Mutating a minibinder against a Rieske iron-sulfur subunit

The surface covered by this binder was a patch of short strands and loops on the Rieske iron-sulfur subunit of the actinomycete cytochrome bc1 complex. The patch included a phenylalanine, a histidine and two arginines among smaller residues.

Target sequence: MAADDAGTAGPLTTTAAIPVGGGVVFRDRGVVITQPAAGVFLAFSATCTHQGCPVRAVAGGTINCFCHGSRFRIADGSVAGGPATEPLPRRPITVTGGAIDLD

Starting sequence of the 73-residue minibinder: GPNRNYVTEETVRELRRLYYEALRVGEENGAPEDEVIMIRESFAYLVEEGFSKPDSVFSFRDNLIEFIEKFRQ

The predicted pose of the binder on its target:
């Protein structure tokens, strides 16, 4: 993205920045973007549903919160491991021409 | 049991021992890769923070014990 300056506010990220089978946490926007299958992009709140800690990483097929060990599936935000009991809420996004933006 | 409101040197020593035991047990017993990655990343996070958050430290300790019990079979 470094070569494209579309003014002061570019897209949140690009499709190329999101690994297939993984994701990237954008802490300043409170969102995690995942690509569970090639060309499929989803976004979730980056606030853990246990006690409100920020999720820190996407690794091993899960979105991980290290405060108490909660893990959430990249495909739908569902709990893969507690103590959280509720899924991460979806965040609406738009994918256009390799750009990903929060709605 | 120990006071979970603060982290002592003994707490950290026990945590390190449990961490390496969990890695060994997981490797020997074919634990799922995602669970092993979570253990490694959680420990790295706690090291980076200097074990400064008792809730996280003791939660990780509990999680390590549970992991070891699950996979020691």
């Amino acid at each position: 993205m470094a070569a494209d300056d579309a003014g002061t506010a570019g897209p949140l990220t690009t499709t190329a920045a999101i690994p297939v089978g993984g994701g990237v946490v954008f802490r300043d926007r409170g969102v995690v973007i995942t690509q569970p299958a090639a060309g499929v992009f989803l976004a979730f709140s980056a606030t853990c549903t246990h006690q409100g800690c920020p999720v820190r990483a996407v690794a091993g097929g899960t979105i991980n919160c290290f405060c108490h060990g909660s893990r959430f599936r990249i495909a739908d935000g569902s709990v893969a491991g507690g103590p959280a009991t509720e899924p991460l809420p979806r965040r609406p996004i738009t994918v256009t021409g390799g750009a990903i933006d929060l709605d | 049991g120990p006071n979970r409101n603060y982290v002592t040197e003994e707490t950290v020593r026990e945590l390190r021992r449990l961490y390496y035991e969990a890695l060994r047990v997981g490797e020997e017993n074919g634990a799922p890769e995602d669970e092993v990655i979570m253990i490694r990343e959680s420990f790295a996070y706690l090291v980076e923070e200097g074990f400064s958050k008792p809730d996280s430290v003791f939660s990780f300790r509990d999680n390590l014990i549970e992991f070891i019990e699950k996979f020691r079979q």

Each step mutated the parent, meaning the best design so far, and mutations were carried forward only if the variant improved on it. All structures and binding effects described here came from computation rather than measurement. The starting design could not be placed reliably on the target.

The first step made N63F in binder helix 3, where the asparagine had no assignable contacts. The predicted strength of binding shrank. The variant also lacked a reliable pose, so no contact explained the loss.

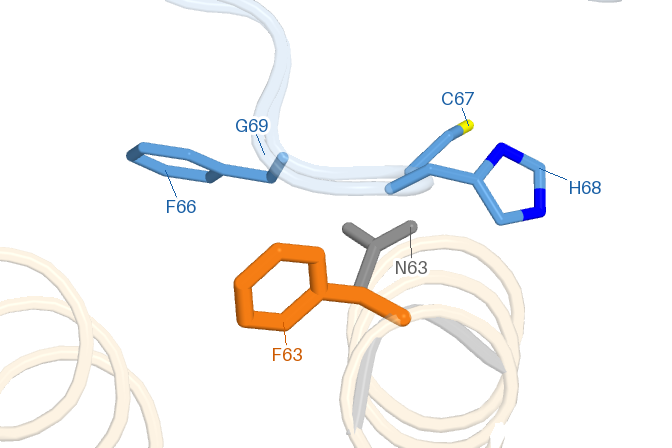
N63F is overlaid near target F66, C67, H68 and G69, with the old side chain gray, the new one orange and target residues blue. These views use one predicted model apiece and draw its polar contacts as dashes; only those that persist from model to model count as bonds in the text.

E41A trimmed a helix 2 glutamate whose partners were likewise unknown. With this mutation, the binder was expected to bind less strongly. Its placement remained uncertain, as did the reason.

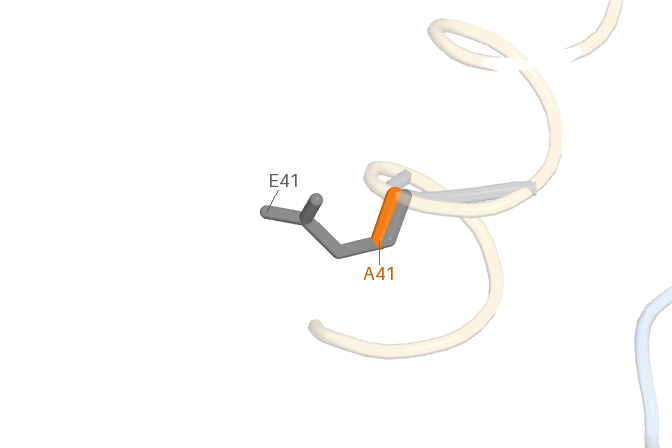
E41A is overlaid with no target residue close enough to draw.

Y45L exchanged a helix 2 tyrosine, also without defined contacts, for leucine. The call was that predicted binding went down. The aromatic ring may have been useful, but there was no dependable pose to show how.

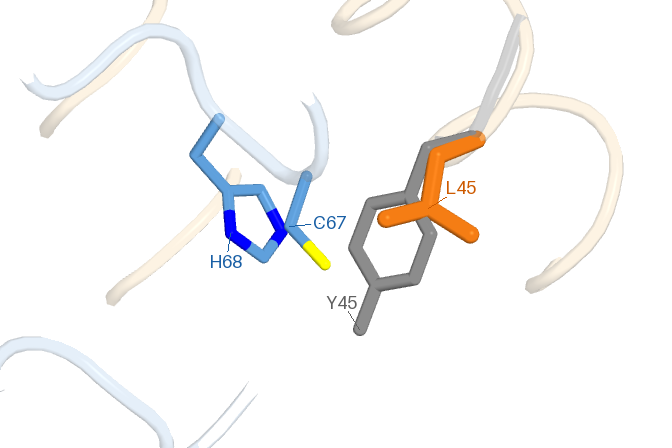
Y45L is overlaid near target C67 and H68.

S56W and S59Y put aromatic rings in place of two helix 3 serines with no established partners. The pair was predicted to underperform the parent. No clear docking arrangement emerged, and the starting design remained the parent.

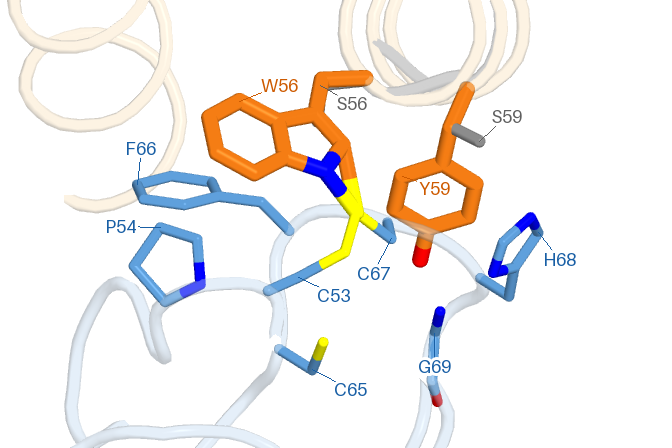
S56W and S59Y are overlaid near target C53, P54 and C65 through G69.

D34I and E41D changed two acidic residues in helix 2 of the still unplaced binder. Computed binding strength grew greatly, and this variant became the parent. It adopted a well-defined pose, with binder I34 against target G60 and R71, and binder D41 against target F66. Either the new hydrophobic group or the shorter acid could have helped the helix settle, and this step did not separate them.

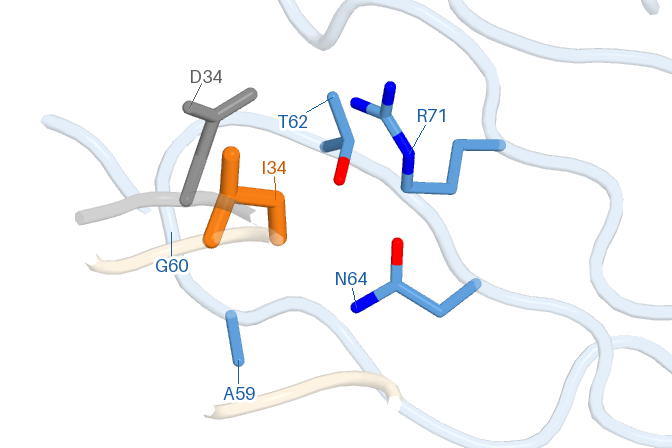
D34I is shown near target A59, G60, N64 and R71.

I37H and S42V altered helix 2, where I37 grazed target A59 and G60, and S42 grazed target F66. So mutated, the binder was expected to bind far less strongly. It lost its defined pose. Even light contacts might restrict which side chains fit, though neither mutation could be blamed alone.

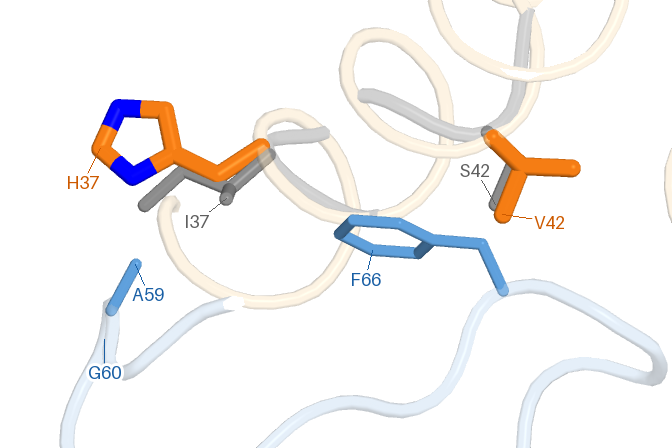
I37H and S42V are overlaid near target A59, G60 and F66.

I34N put a polar amide where isoleucine had rested on target G60 and R71. Predicted binding was about flat, and the parent stayed. Binder N34 kept the contact with target G60, while a salt bridge between binder E48 and target R56 disappeared. A hydrophobic residue at position 34 thus seemed unnecessary, pointing indirectly to E41D in the earlier gain.

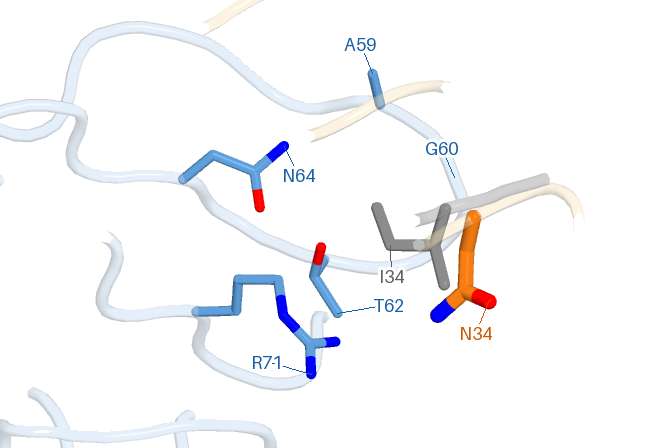
I34N is shown near target A59, G60, N64 and R71.

Y45H replaced the tyrosine that lay against target R56, F66 and C67. In the modelling, it underperformed the parent. The binder took a different pose, with its histidine against target C67 and H68. The larger tyrosine ring probably helped hold the helix over target R56 and F66.

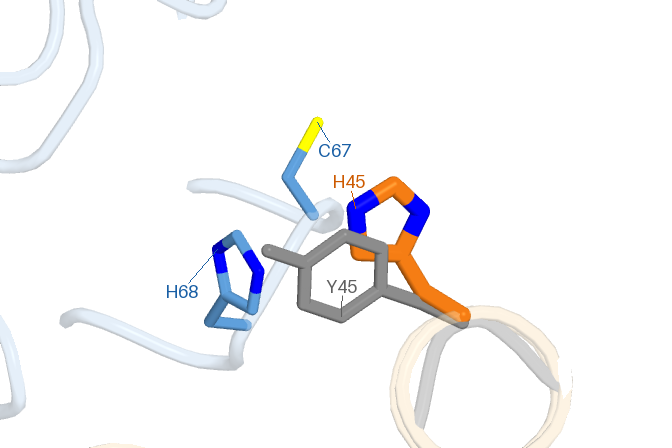
Y45H is overlaid near target C67 and H68.

D55A removed a helix 3 carboxylate that hydrogen-bonded to target H68. Predicted binding strength shrank sharply. The variant had no reliable placement, plausibly because alanine's methyl group could not supply a polar contact that steadied this parent.

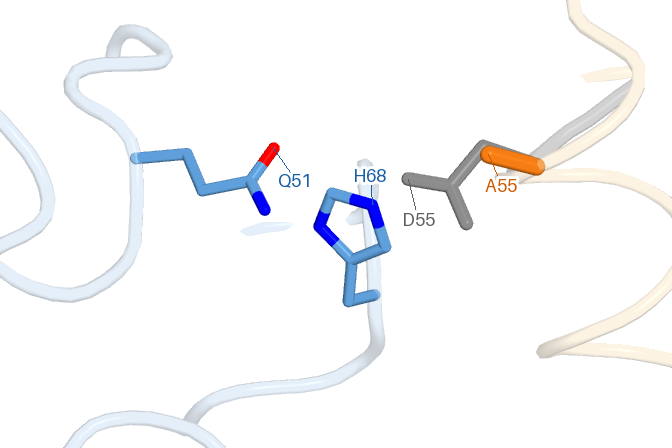
D55A is overlaid near target Q51 and H68.

S42W introduced a large indole ring where the helix 2 serine had only brushed target F66. With this mutation, the binder was expected to bind far more strongly, and it became the parent. Binder W42 hydrogen-bonded to the backbone of target F66 and lay against target F66, H68 and G69. Tryptophan likely suited this loop by combining a broad surface with a hydrogen-bond donor. Elsewhere, binder S56 switched its hydrogen bond from the backbone of target C67 to that of F66, binder D55 lost its bond to target H68, and binder I34 lost contact with target R71.

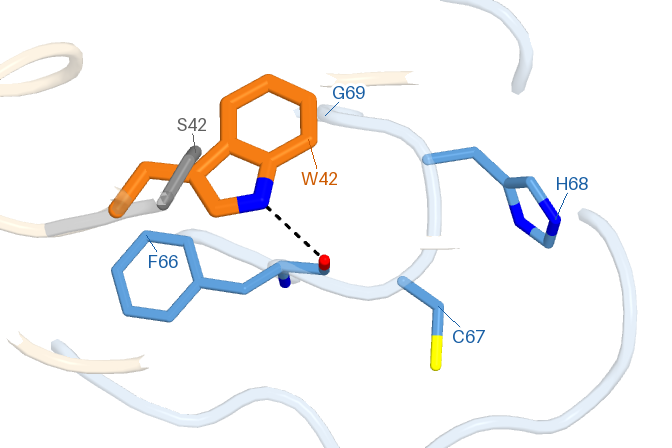
S42W is shown near target F66, C67, H68 and G69.

W42Y substituted another aromatic residue for the tryptophan that spanned target F66, H68 and G69. The call was that predicted binding fell steeply. No dependable pose remained, suggesting that tyrosine's single ring and differently placed donor could not reproduce the indole's fit.

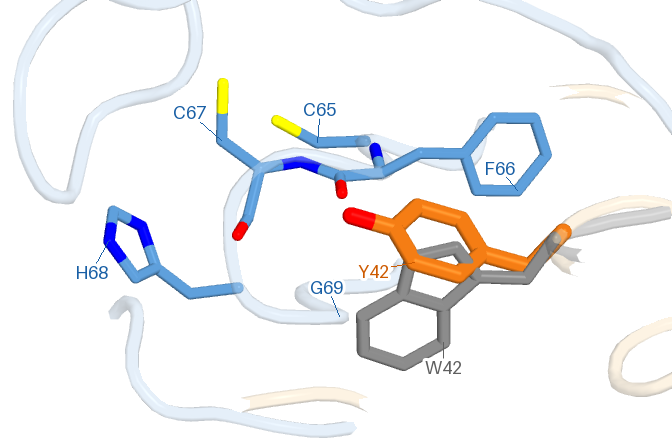
W42Y is overlaid near target C65 through G69.

D55Y and S59T changed helix 3, where D55 now only skimmed target C67 and H68, and S59 sat against target H68. The pair was predicted to fall far short of the parent. The binder could no longer be placed with confidence, perhaps because one or both larger side chains crowded the loop.

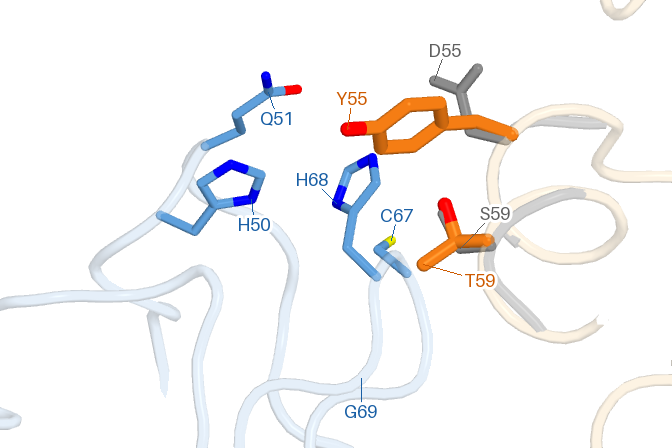
D55Y and S59T are overlaid near target H50, Q51, C67, H68 and G69.

I37L and Y45W replaced an isoleucine that grazed target A59 and the tyrosine resting on target R56 and F66. Computed binding strength shrank greatly. Binder L37 brushed target G60 instead, and binder W45 kept the tyrosine's partners. These similar contacts did not explain the loss or identify the mutation responsible.

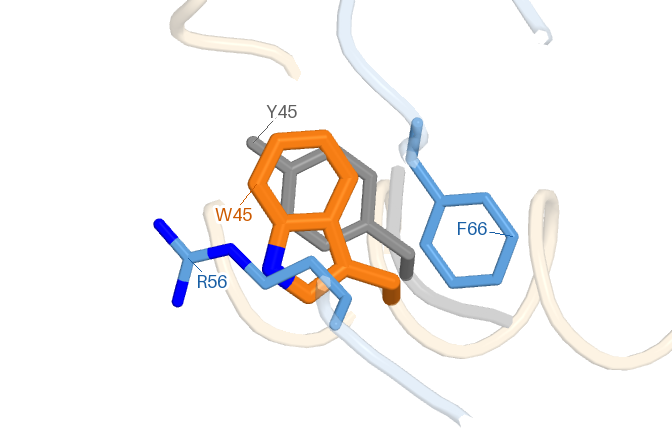
Y45W is shown near target R56 and F66.

D55M put a flexible, nonpolar chain where aspartate lightly touched target C67 and H68. This binder was expected to bind far less strongly. Its methionine settled against target H68 and its S59 gained a hydrogen bond to the backbone of target C67, while its S56 lost contact with that cysteine. Since every variant lacking binder D55 had fared badly, a short acid seemed to matter there for reasons its direct contacts did not reveal.

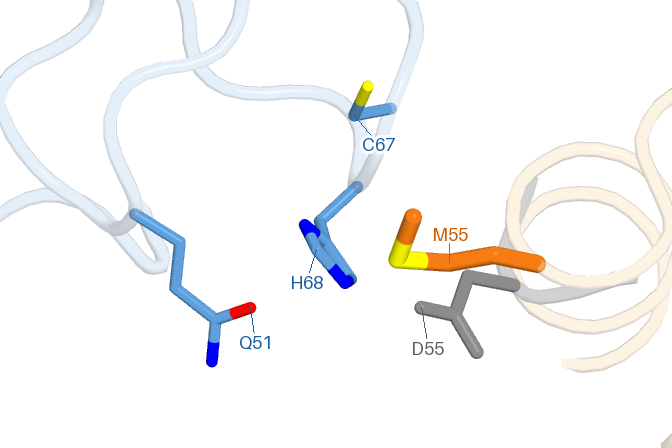
D55M is shown near target Q51, C67 and H68.

E49H replaced a helix 2 glutamate that just reached target R56. Predicted binding went down. The histidine made no consistent target contact, and removing the negative charge may have weakened an attraction to the arginine.

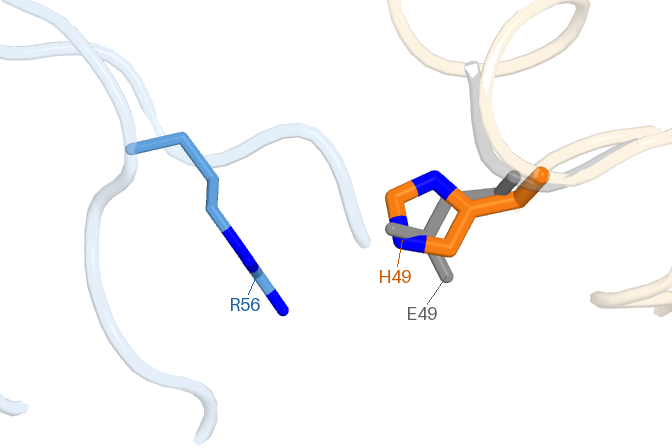
E49H is shown near target R56.

E49W placed a larger ring at the same position, on the fringe of target R56. It was predicted to underperform the parent. Tryptophan found no lasting partner either, supporting the inference that charge, which acts at a distance, mattered more here than size.

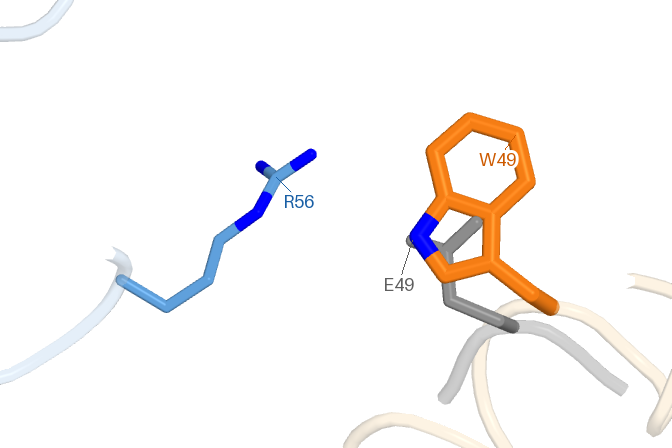
E49W is shown near target R56.

I34D restored the starting aspartate where isoleucine now touched only target G60. Predicted binding strength grew, and the variant became the parent. Binder D34 kept that contact and formed a salt bridge with target R71, while binder I37 settled against target A59. Charge pairing was the likely benefit, consistent with neutral asparagine having brought no gain in an earlier parent.

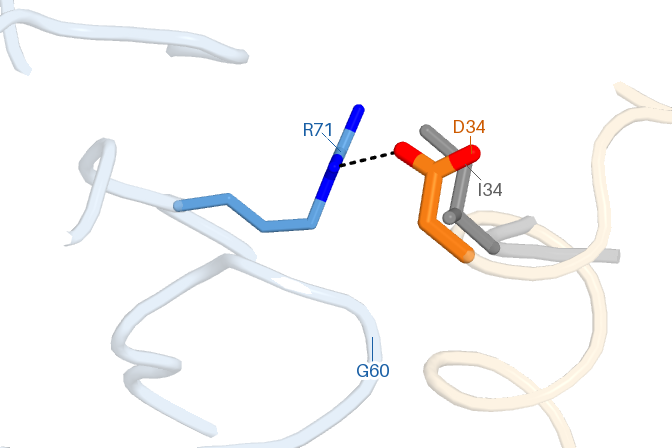
I34D is shown near target G60 and R71.

M38V and W42T shortened two helix 2 residues. The methionine had stretched across target N64, F66, G69 and R71, while the tryptophan had covered target F66, H68 and G69 and bonded to the backbone. With both mutations, the binder was expected to bind far less strongly. Its pose became uncertain, probably because short, branched side chains could not cover the same surface, although their separate effects were unknown.

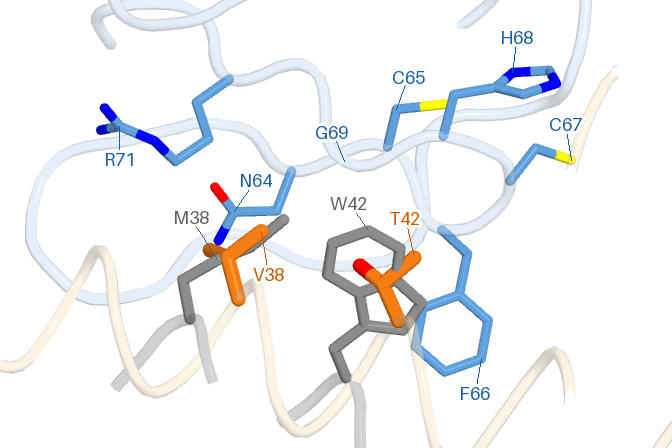
M38V and W42T are overlaid near target N64 through G69 and R71.

Y45E put an acid in place of the ring lying on target R56 and F66. The call was that predicted binding dropped sharply. The glutamate touched both residues and even formed a salt bridge with target R56. That ion pair apparently could not replace the flat aromatic face, in keeping with the losses for leucine and the smaller histidine.

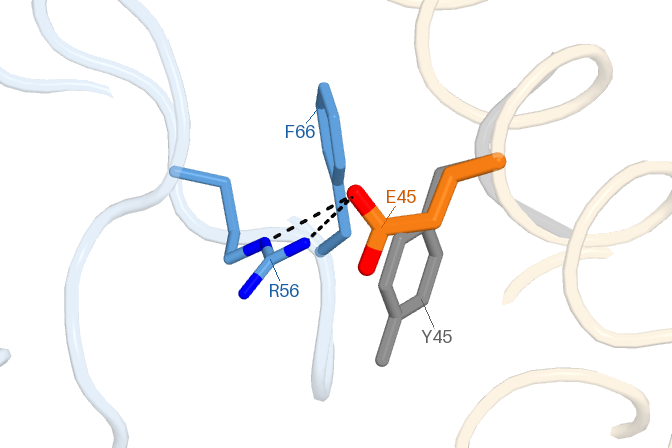
Y45E is shown near target R56 and F66.

The best design overall was the parent produced by I34D, which had a confidently modelled interface and was predicted to bind far better than the start. Because position 34 had returned to aspartate, it differed from the start only by E41D and S42W.

Final sequence: GPNRNYVTEETVRELRRLYYEALRVGEENGAPEDEVIMIRDWFAYLVEEGFSKPDSVFSFRDNLIEFIEKFRQ

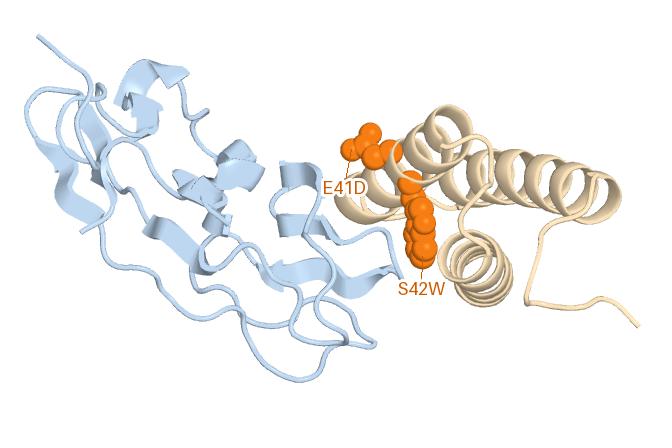
The whole final complex is shown with the target pale blue, the binder pale orange and the E41D and S42W side chains as orange spheres.

For this target, the predictions favored a binder that surrounded target F66 with the helix 2 residues M38, D41, W42 and Y45. The clearest preferences were tryptophan at position 42, covering the loop and bonding to its backbone, and tyrosine at 45, lying against target R56 and F66. A long methionine at 38 and a short aspartate at 41 also appeared suitable, though that evidence came from paired mutations. Acids were favored near the arginines, with binder D34 pairing with target R71 and binder E49 loosely facing target R56, while binder I37 added a contact with target A59.

On helix 3, the predictions favored small polar residues, with S56 bonding to the backbone of target F66, and binder S59 and D55 beside target H68. They disfavored replacing binder D55 or E49, adding bulk to that face of helix 3, and shrinking the large side chains at the center of the interface, even in exchange for a salt bridge.